# Shaping a nanobody against a DUF4224 protein

The target is a small DUF4224 domain-containing protein, and the binder is a 119-residue nanobody.

Target sequence: MSESIILTDDELQLLTGRKNKSLQIKWLKENKFCFHVNLLGKPIILRASLNQKVIIENKQQEPDFGALNGKEP

Starting nanobody: QVQLQESGGGLVQAGGSLRLSCAASGTISSFGFSGWYRQAPGKQREWVAGILSGGSTAYADFVKGRFTISRDNAKNTVFLQMNSLKPEDTAVYYCNRRNRGWDIDEGPWGKGTQVTVSS

Predicted complex (target, then binder):
Amino acid sequence: MSESIILTDDELQLLTGRKNKSLQIKWLKENKFCFHVNLLGKPIILRASLNQKVIIENKQQEPDFGALNGKEP
Amino acid sequence: QVQLQESGGGLVQAGGSLRLSCAASGTISSFGFSGWYRQAPGKQREWVAGILSGGSTAYADFVKGRFTISRDNAKNTVFLQMNSLKPEDTAVYYCNRRNRGWDIDEGPWGKGTQVTVSS
């Protein structure tokens, strides 16, 4: 069975250790993951983004880019 | 009941390496998530690295390529290879391994293994 490109709800819960979407988002921000938030408030993570070892000092925490947090026009 | 046992900690000089292990035993031996956390004195526990059942891995920013999480499903064990250790890495390291329906607050947690990095 192929894995989806986006983490499933179960995988998101397992990664963040939280069932509540607001707490999931808080955890993802605190740990500097790249993610989007859809219109229902659900965090969306590309599976490929998890395989990075080090990472992302060149990416900001994404508050100023709307593309990653559901702020896109 | 699942029991987790961390091992591999110790005293090491800065620049050195350690390999931590987390073995699981008990009724449930299949986990959707396995991860490492650490807690230094006076600080809150912080996430270090995680591995999902499909093999995807993720790391906290401070790891910066120095640590590698891996697992051996045949031994039901997850590892954290720590290279280029710094005094700032001194902490008790905990493993947490979860399946569906478990929250981090519900455990299971191991007892932790002390890592001390001297300058």

The site combines greasy helical residues (Leu14, Leu15, Trp27), acidic Asp10, and loops bearing Gly17, Arg18, Lys32, Phe33, Leu50, Asn51 and Lys53. Numbering is sequential along each chain, not by an antibody scheme.

All structures and verdicts here come from computation, with no affinity measured. Each design makes its swaps in the best nanobody so far, the working design.

## Design 1

What do p.Leu52Met and p.Asp103Trp do? In CDR2, Leu52 grazes target Leu7, Glu11, Leu14, Leu15 and Leu50; in CDR3, Asp103 brushes target Gly17, Arg18 and Lys19.

Result: The design scores far below the starting nanobody, with no reliable pose. Tryptophan removes a negative charge beside a basic loop, which may hurt, but either swap could be responsible.

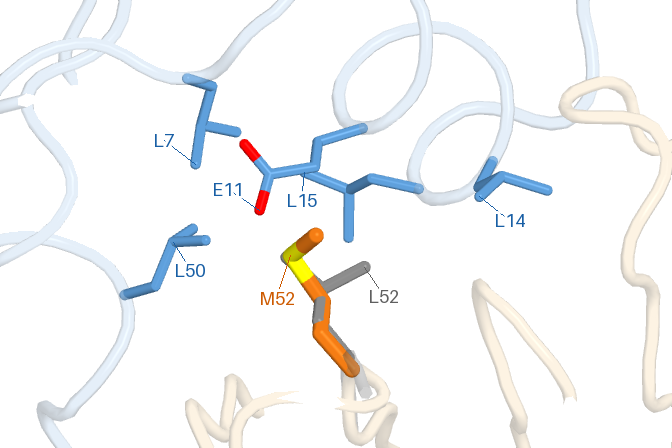
Swap p.Leu52Met overlaid on the earlier pose near target Glu11, Leu14 and Leu15, with the old side chain gray, the new orange and target residues blue. These views use one predicted model apiece and draw its polar contacts as dashes; the description keeps to bonds found in a majority of the models.

## Design 2

How do p.Phe33Val and p.Tyr59Asp fare? The binder's Phe33, in CDR1, rests on target Leu14 and Leu15, and Tyr59, in CDR2, lies against target Lys53.

Result: This is a much poorer predicted binder, and its placement is uncertain. Losing both rings plausibly strips away packing surface.

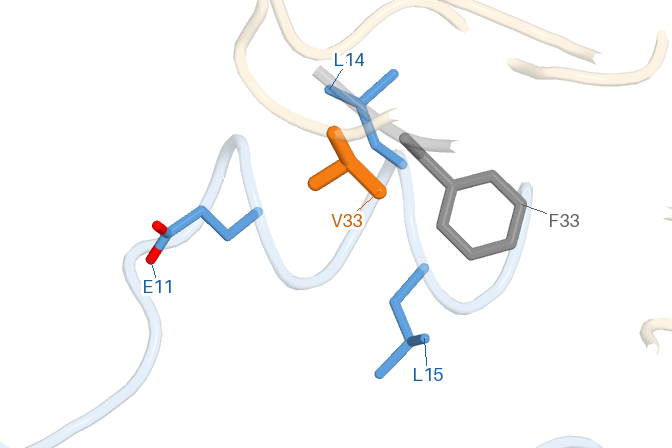
Swap p.Phe33Val beside target Glu11, Leu14 and Leu15.

## Design 3

What about p.Arg98Trp with p.Asp103Glu? Arg98, in CDR3, packs against target Leu14 and hydrogen-bonds to its backbone; Asp103 skims the target's Gly17–Lys19 loop.

Result: The pair scores far below the working design, without a dependable pose. Glutamate preserves the charge, so the likelier culprit is tryptophan, which cannot mimic arginine's long, flexible hydrogen-bond donor.

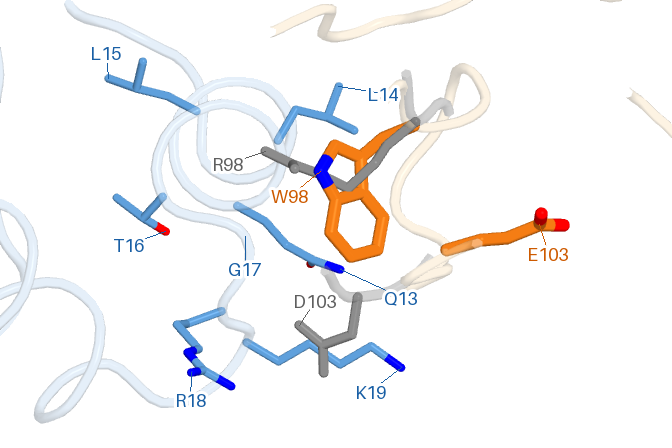
Swaps p.Arg98Trp and p.Asp103Glu overlaid on the earlier pose near target Leu14 and Arg18.

## Design 4

What follows from p.Tyr59Leu and p.Arg98Gly? Tyr59 leans on target Lys53, while Arg98 holds the backbone of target Leu14.

Result: Again the nanobody is a far poorer predicted binder with no trustworthy pose. Glycine has no side chain to reach Leu14, though the missing ring at 59 may also matter.

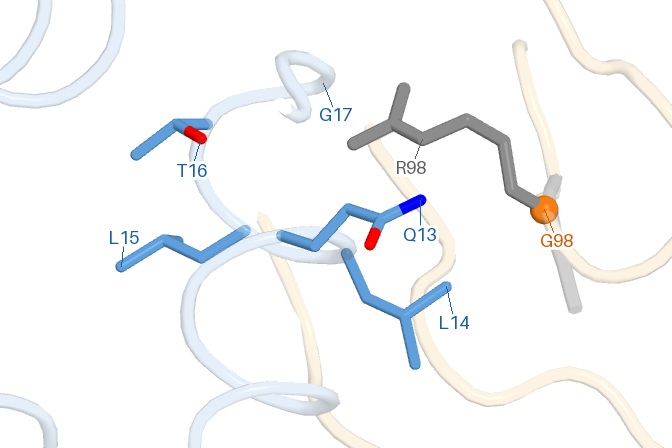
Swap p.Arg98Gly overlaid on the earlier pose near target Leu14 and Leu15.

## Design 5

What happens with p.Asn99Ala and p.Trp102Gln in CDR3? Asn99 only just reaches target Leu14, and Trp102 grazes target Gln13.

Result: This better predicted binder becomes the working design. Both new residues remain peripheral, but hydrogen bonds appear from Ser56 to target Arg47 and from Gly101's backbone to target Gln13, and Asp103 forms a salt bridge with target Arg18. The smaller side chains may let the loop settle differently.

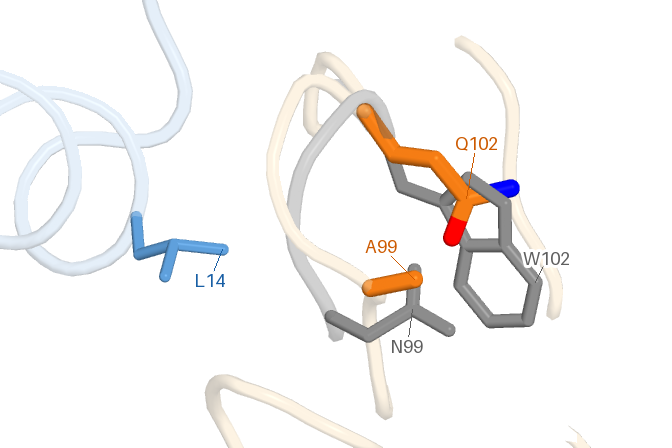
Swaps p.Trp102Gln and p.Asn99Ala with target Leu14.

## Design 6

How do p.Ser56Phe and p.Arg100Leu compare? Ser56, in CDR2, hydrogen-bonds to target Arg47; Arg100, in CDR3, forms a salt bridge with target Asp10.

Result: They score below the working design. Phe56 packs against target Leu7 and Leu50, and Leu100 against target Asp10 and Leu14. That apparently cannot repay the lost polar bonds, which include framework Asp61's salt bridge to target Lys32.

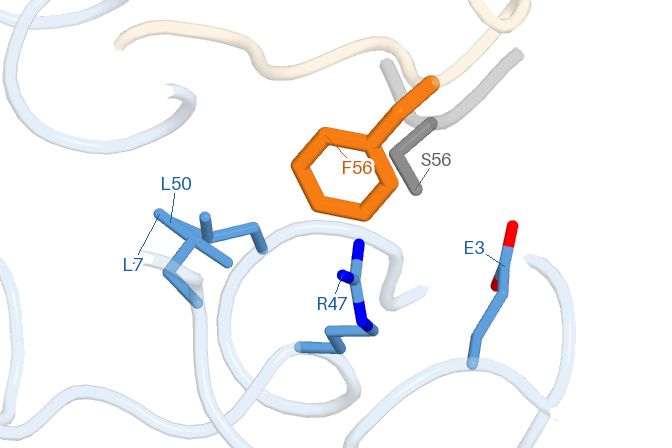
Swap p.Ser56Phe among target Glu3, Leu7, Arg47 and Leu50.

## Design 7

What comes of p.Ala58Pro and p.Arg100Tyr? Ala58, in CDR2, sits against target Phe33 and Leu50, and Arg100 pairs with target Asp10.

Result: The design is a much poorer predicted binder. Pro58 touches target Leu15 and Leu50, while Tyr100 meets Asp10 without a salt bridge. Gly101 gains a backbone bond to target Lys19, but Ser56 releases target Arg47. Lost charge and proline's rigidity could both contribute.

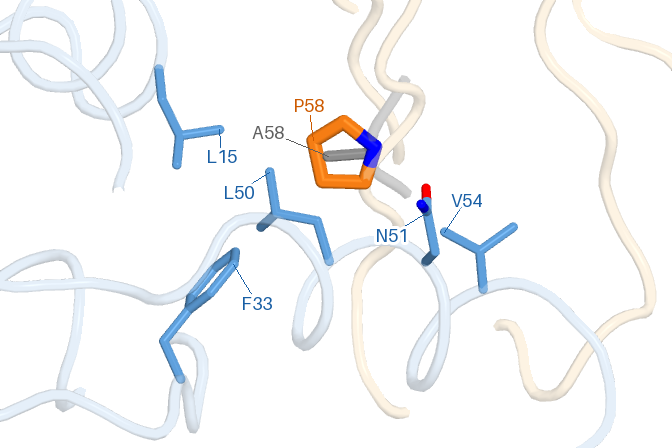
Swap p.Ala58Pro near target Leu15, Phe33 and Leu50.

## Design 8

Where do p.Tyr59Phe and p.Asp103Glu lead? Tyr59 makes a backbone hydrogen bond with target Lys53, and Asp103 a salt bridge with target Arg18.

Result: The pair scores above the working design and replaces it. Phe59 makes backbone bonds with both target Asn51 and Lys53. Glu103 trades the salt bridge for packing along target Gly17–Lys19 and a bond to Lys19's backbone, while Gly101's bond moves from target Gln13 to Lys19. Glutamate's extra reach may help, though neither swap is tested alone.

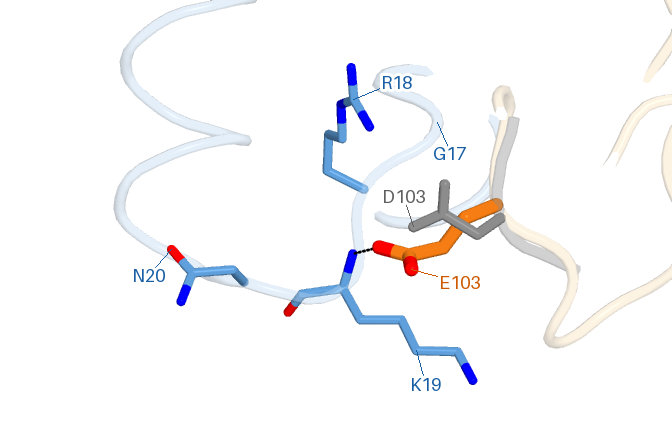
Swap p.Asp103Glu beside target Gly17, Arg18, Lys19 and Asn20.

## Design 9

What is the effect of p.Thr57Ser and p.Arg100Lys? Thr57, in CDR2, makes a backbone bond with target Asn51, and Arg100 pairs with target Asp10.

Result: The design scores about level with the working design, which stays. Both interactions survive, suggesting that threonine's methyl is dispensable and that either positive side chain suits Asp10.

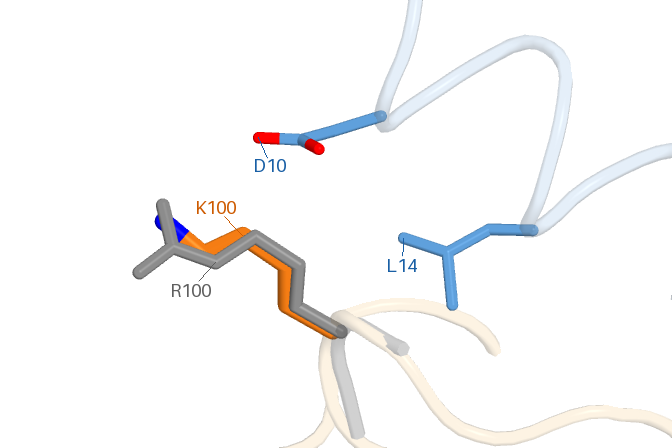
Swap p.Arg100Lys with target Asp10 and Leu14.

## Design 10

How does the nanobody take p.Phe33Met and p.Leu52Arg? Its Phe33 covers target Leu14 and Leu15, and Leu52 rests on target Glu11.

Result: It scores far below the working design and cannot be placed confidently. Arginine might pair with Glu11, but also brings charge near greasy leucines; methionine lacks the flat ring.

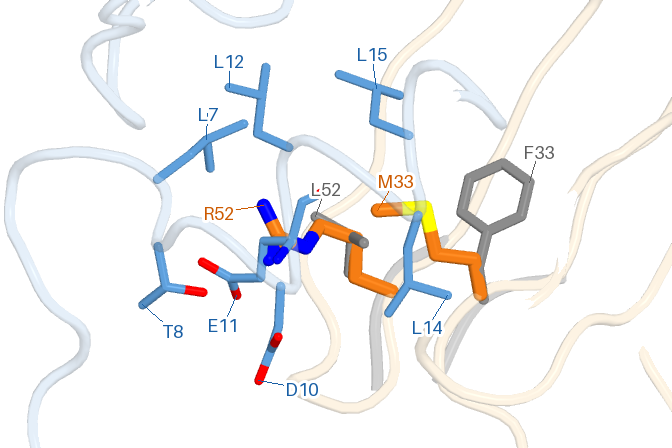
Swaps p.Leu52Arg and p.Phe33Met overlaid on the earlier pose near target Glu11, Leu14 and Leu15.

## Design 11

What do p.Phe59Ser and p.Glu103Trp bring? Phe59 makes backbone bonds with target Asn51 and Lys53; Glu103 lines target Gly17–Lys19 and bonds to Lys19's backbone.

Result: A poorer predicted binder emerges. Ser59 keeps only the Asn51 bond. Trp103 packs against target Gln13, Arg18 and Lys19, but neither it nor Gly101 now bonds to Lys19. Bulk seems a weak substitute for an acidic hydrogen-bond acceptor.

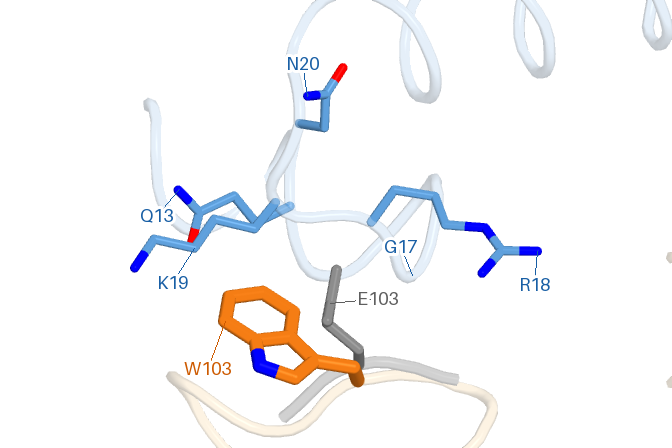
Swap p.Glu103Trp near target Gln13, Arg18 and Lys19.

## Design 12

What about p.Gly32Phe and p.Ala58Val? Gly32, in CDR1, hardly meets target Leu14, and Ala58 sits on the target's Phe33.

Result: The design scores below the working design. Phe32 stays marginal, Val58 adds target Leu15 and Leu50, and binder Phe31 now packs against target Asp10 and Leu14. These added contacts do not explain the drop.

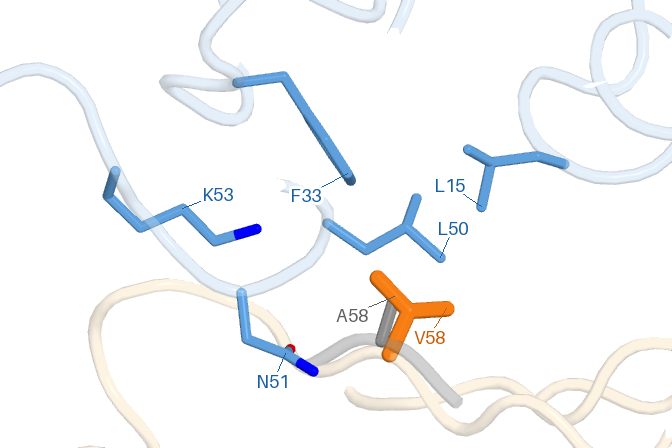
Swap p.Ala58Val among target Leu15, Phe33 and Leu50.

## Design 13

How do p.Leu52Trp and p.Ala99Ser fare? Leu52 lies against target Glu11, while Ala99 brushes target Leu14.

Result: This is a poorer predicted binder. Ser99 remains peripheral. Trp52 bonds to Glu11's backbone and spreads over target Leu14, Leu15 and Leu50, but Ser56 loses target Arg47, and Thr57 and Phe59 lose their backbone bonds with target Asn51. The large ring may displace CDR2.

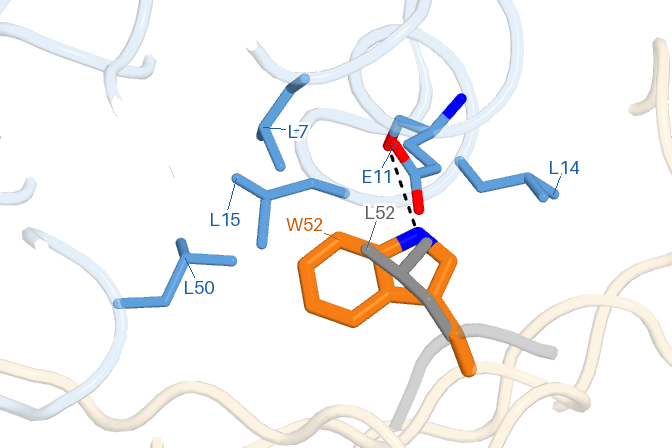
Swap p.Leu52Trp among target Glu11, Leu14, Leu15 and Leu50.

## Design 14

What follows from p.Gly101Ser and p.Ile104Leu in CDR3? Gly101 makes a backbone bond with target Lys19; Ile104 packs against target Gly17 and bonds to it backbone to backbone.

Result: The design scores far below the working design. Ser101 touches target Gln13 and Leu104 still meets Gly17, but both backbone bonds vanish. So do CDR2's backbone bonds with target Asn51, though Thr57 finds another bond to it. The swaps probably alter the loop's shape.

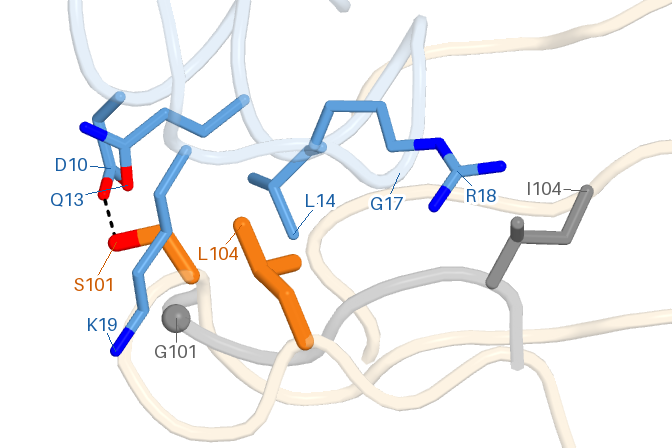
Swaps p.Ile104Leu and p.Gly101Ser near target Gln13, Gly17 and Lys19, with the old binder overlaid on the new pose.

## Design 15

What happens with p.Phe59Asn and p.Arg98Trp? Phe59 makes backbone bonds with target Asn51 and Lys53, and Arg98 bonds to the backbone of target Leu14.

Result: The nanobody is a much poorer predicted binder, with no credible pose. Every replacement of Arg98 ends this way, suggesting that it is an anchor, although each comes with a second swap.

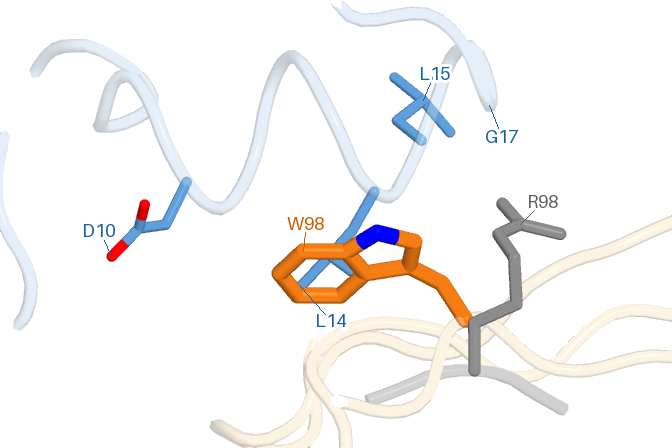
Swap p.Arg98Trp overlaid on the earlier pose near target Leu14 and Gly17.

## Design 16

How do p.Phe33Ser and p.Glu103Asp compare? The binder's Phe33 spans target Leu14 and Leu15; Glu103 runs along target Gly17–Lys19.

Result: They score far below the working design. Ser33 reaches only Leu14, while Asp103 forms a salt bridge with target Arg18 and keeps the Lys19 backbone bond. Since earlier working designs carry aspartate, the lost hydrophobic cover is the likelier cause.

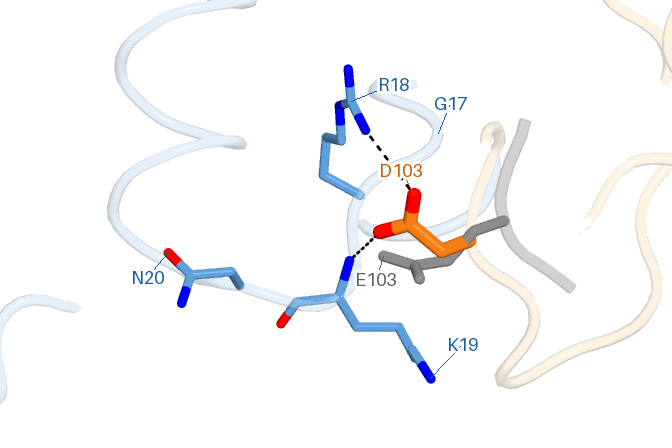
Swap p.Glu103Asp beside target Gly17, Arg18 and Lys19.

## Design 17

What do p.Phe33Leu and p.Phe59Tyr do? Binder Phe33 rests on target Leu14 and Leu15, and Phe59 makes backbone bonds with target Asn51 and Lys53.

Result: The design is a poorer predicted binder, although both new residues keep those partners. The contacts offer no explanation; leucine may simply cover the patch less well than a ring.

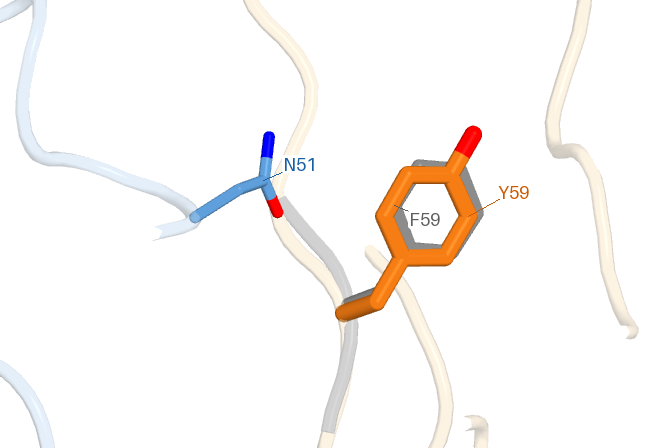
Swap p.Phe59Tyr beside target Asn51.

## What the target wants

The best nanobody is design 8, carrying p.Tyr59Phe, p.Asn99Ala, p.Trp102Gln and p.Asp103Glu. It scores far above the start, with a confidently predicted interface.

Final sequence: QVQLQESGGGLVQAGGSLRLSCAASGTISSFGFSGWYRQAPGKQREWVAGILSGGSTAFADFVKGRFTISRDNAKNTVFLQMNSLKPEDTAVYYCNRRARGQEIDEGPWGKGTQVTVSS

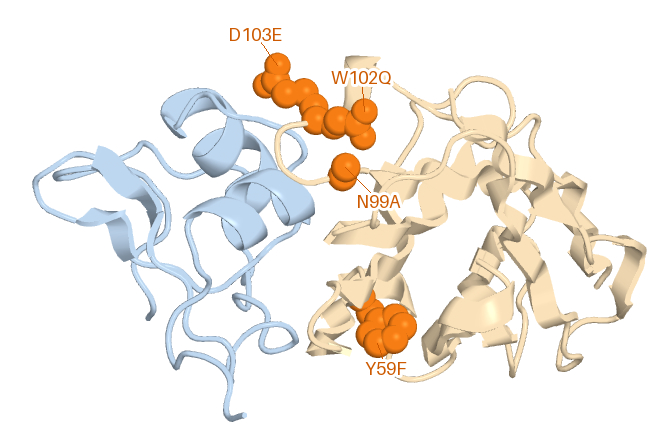
The whole final complex, with the target pale blue, the binder pale orange and side chains differing from the start as orange spheres.

Because swaps come in pairs, preferences at single positions are inferences. The predictions favor a hydrophobic core: binder Phe33 over target Leu14 and Leu15, and the untested framework Trp47 against target Trp27, Asn31 and Phe33. In CDR2 they favor leucine at 52, serine at 56 for target Glu3 and Arg47, alanine at 58 and a ring at 59, with backbone bonds from 57 and 59 to the target's Asn51–Lys53 stretch.

In CDR3 they favor Arg98 for the target's Leu14 backbone, a positive charge at 100 for target Asp10, and Gly101, Glu103 and Ile104 along target Gly17–Lys19, with Ala99 and Gln102 at the margin. The unchanged Asp61 and Asp105 pair with target Lys32 and Arg18.

The predictions argue against replacing Phe33 or Arg98, removing the ring at 59, or adding bulk at the expense of hydrogen bonds and salt bridges.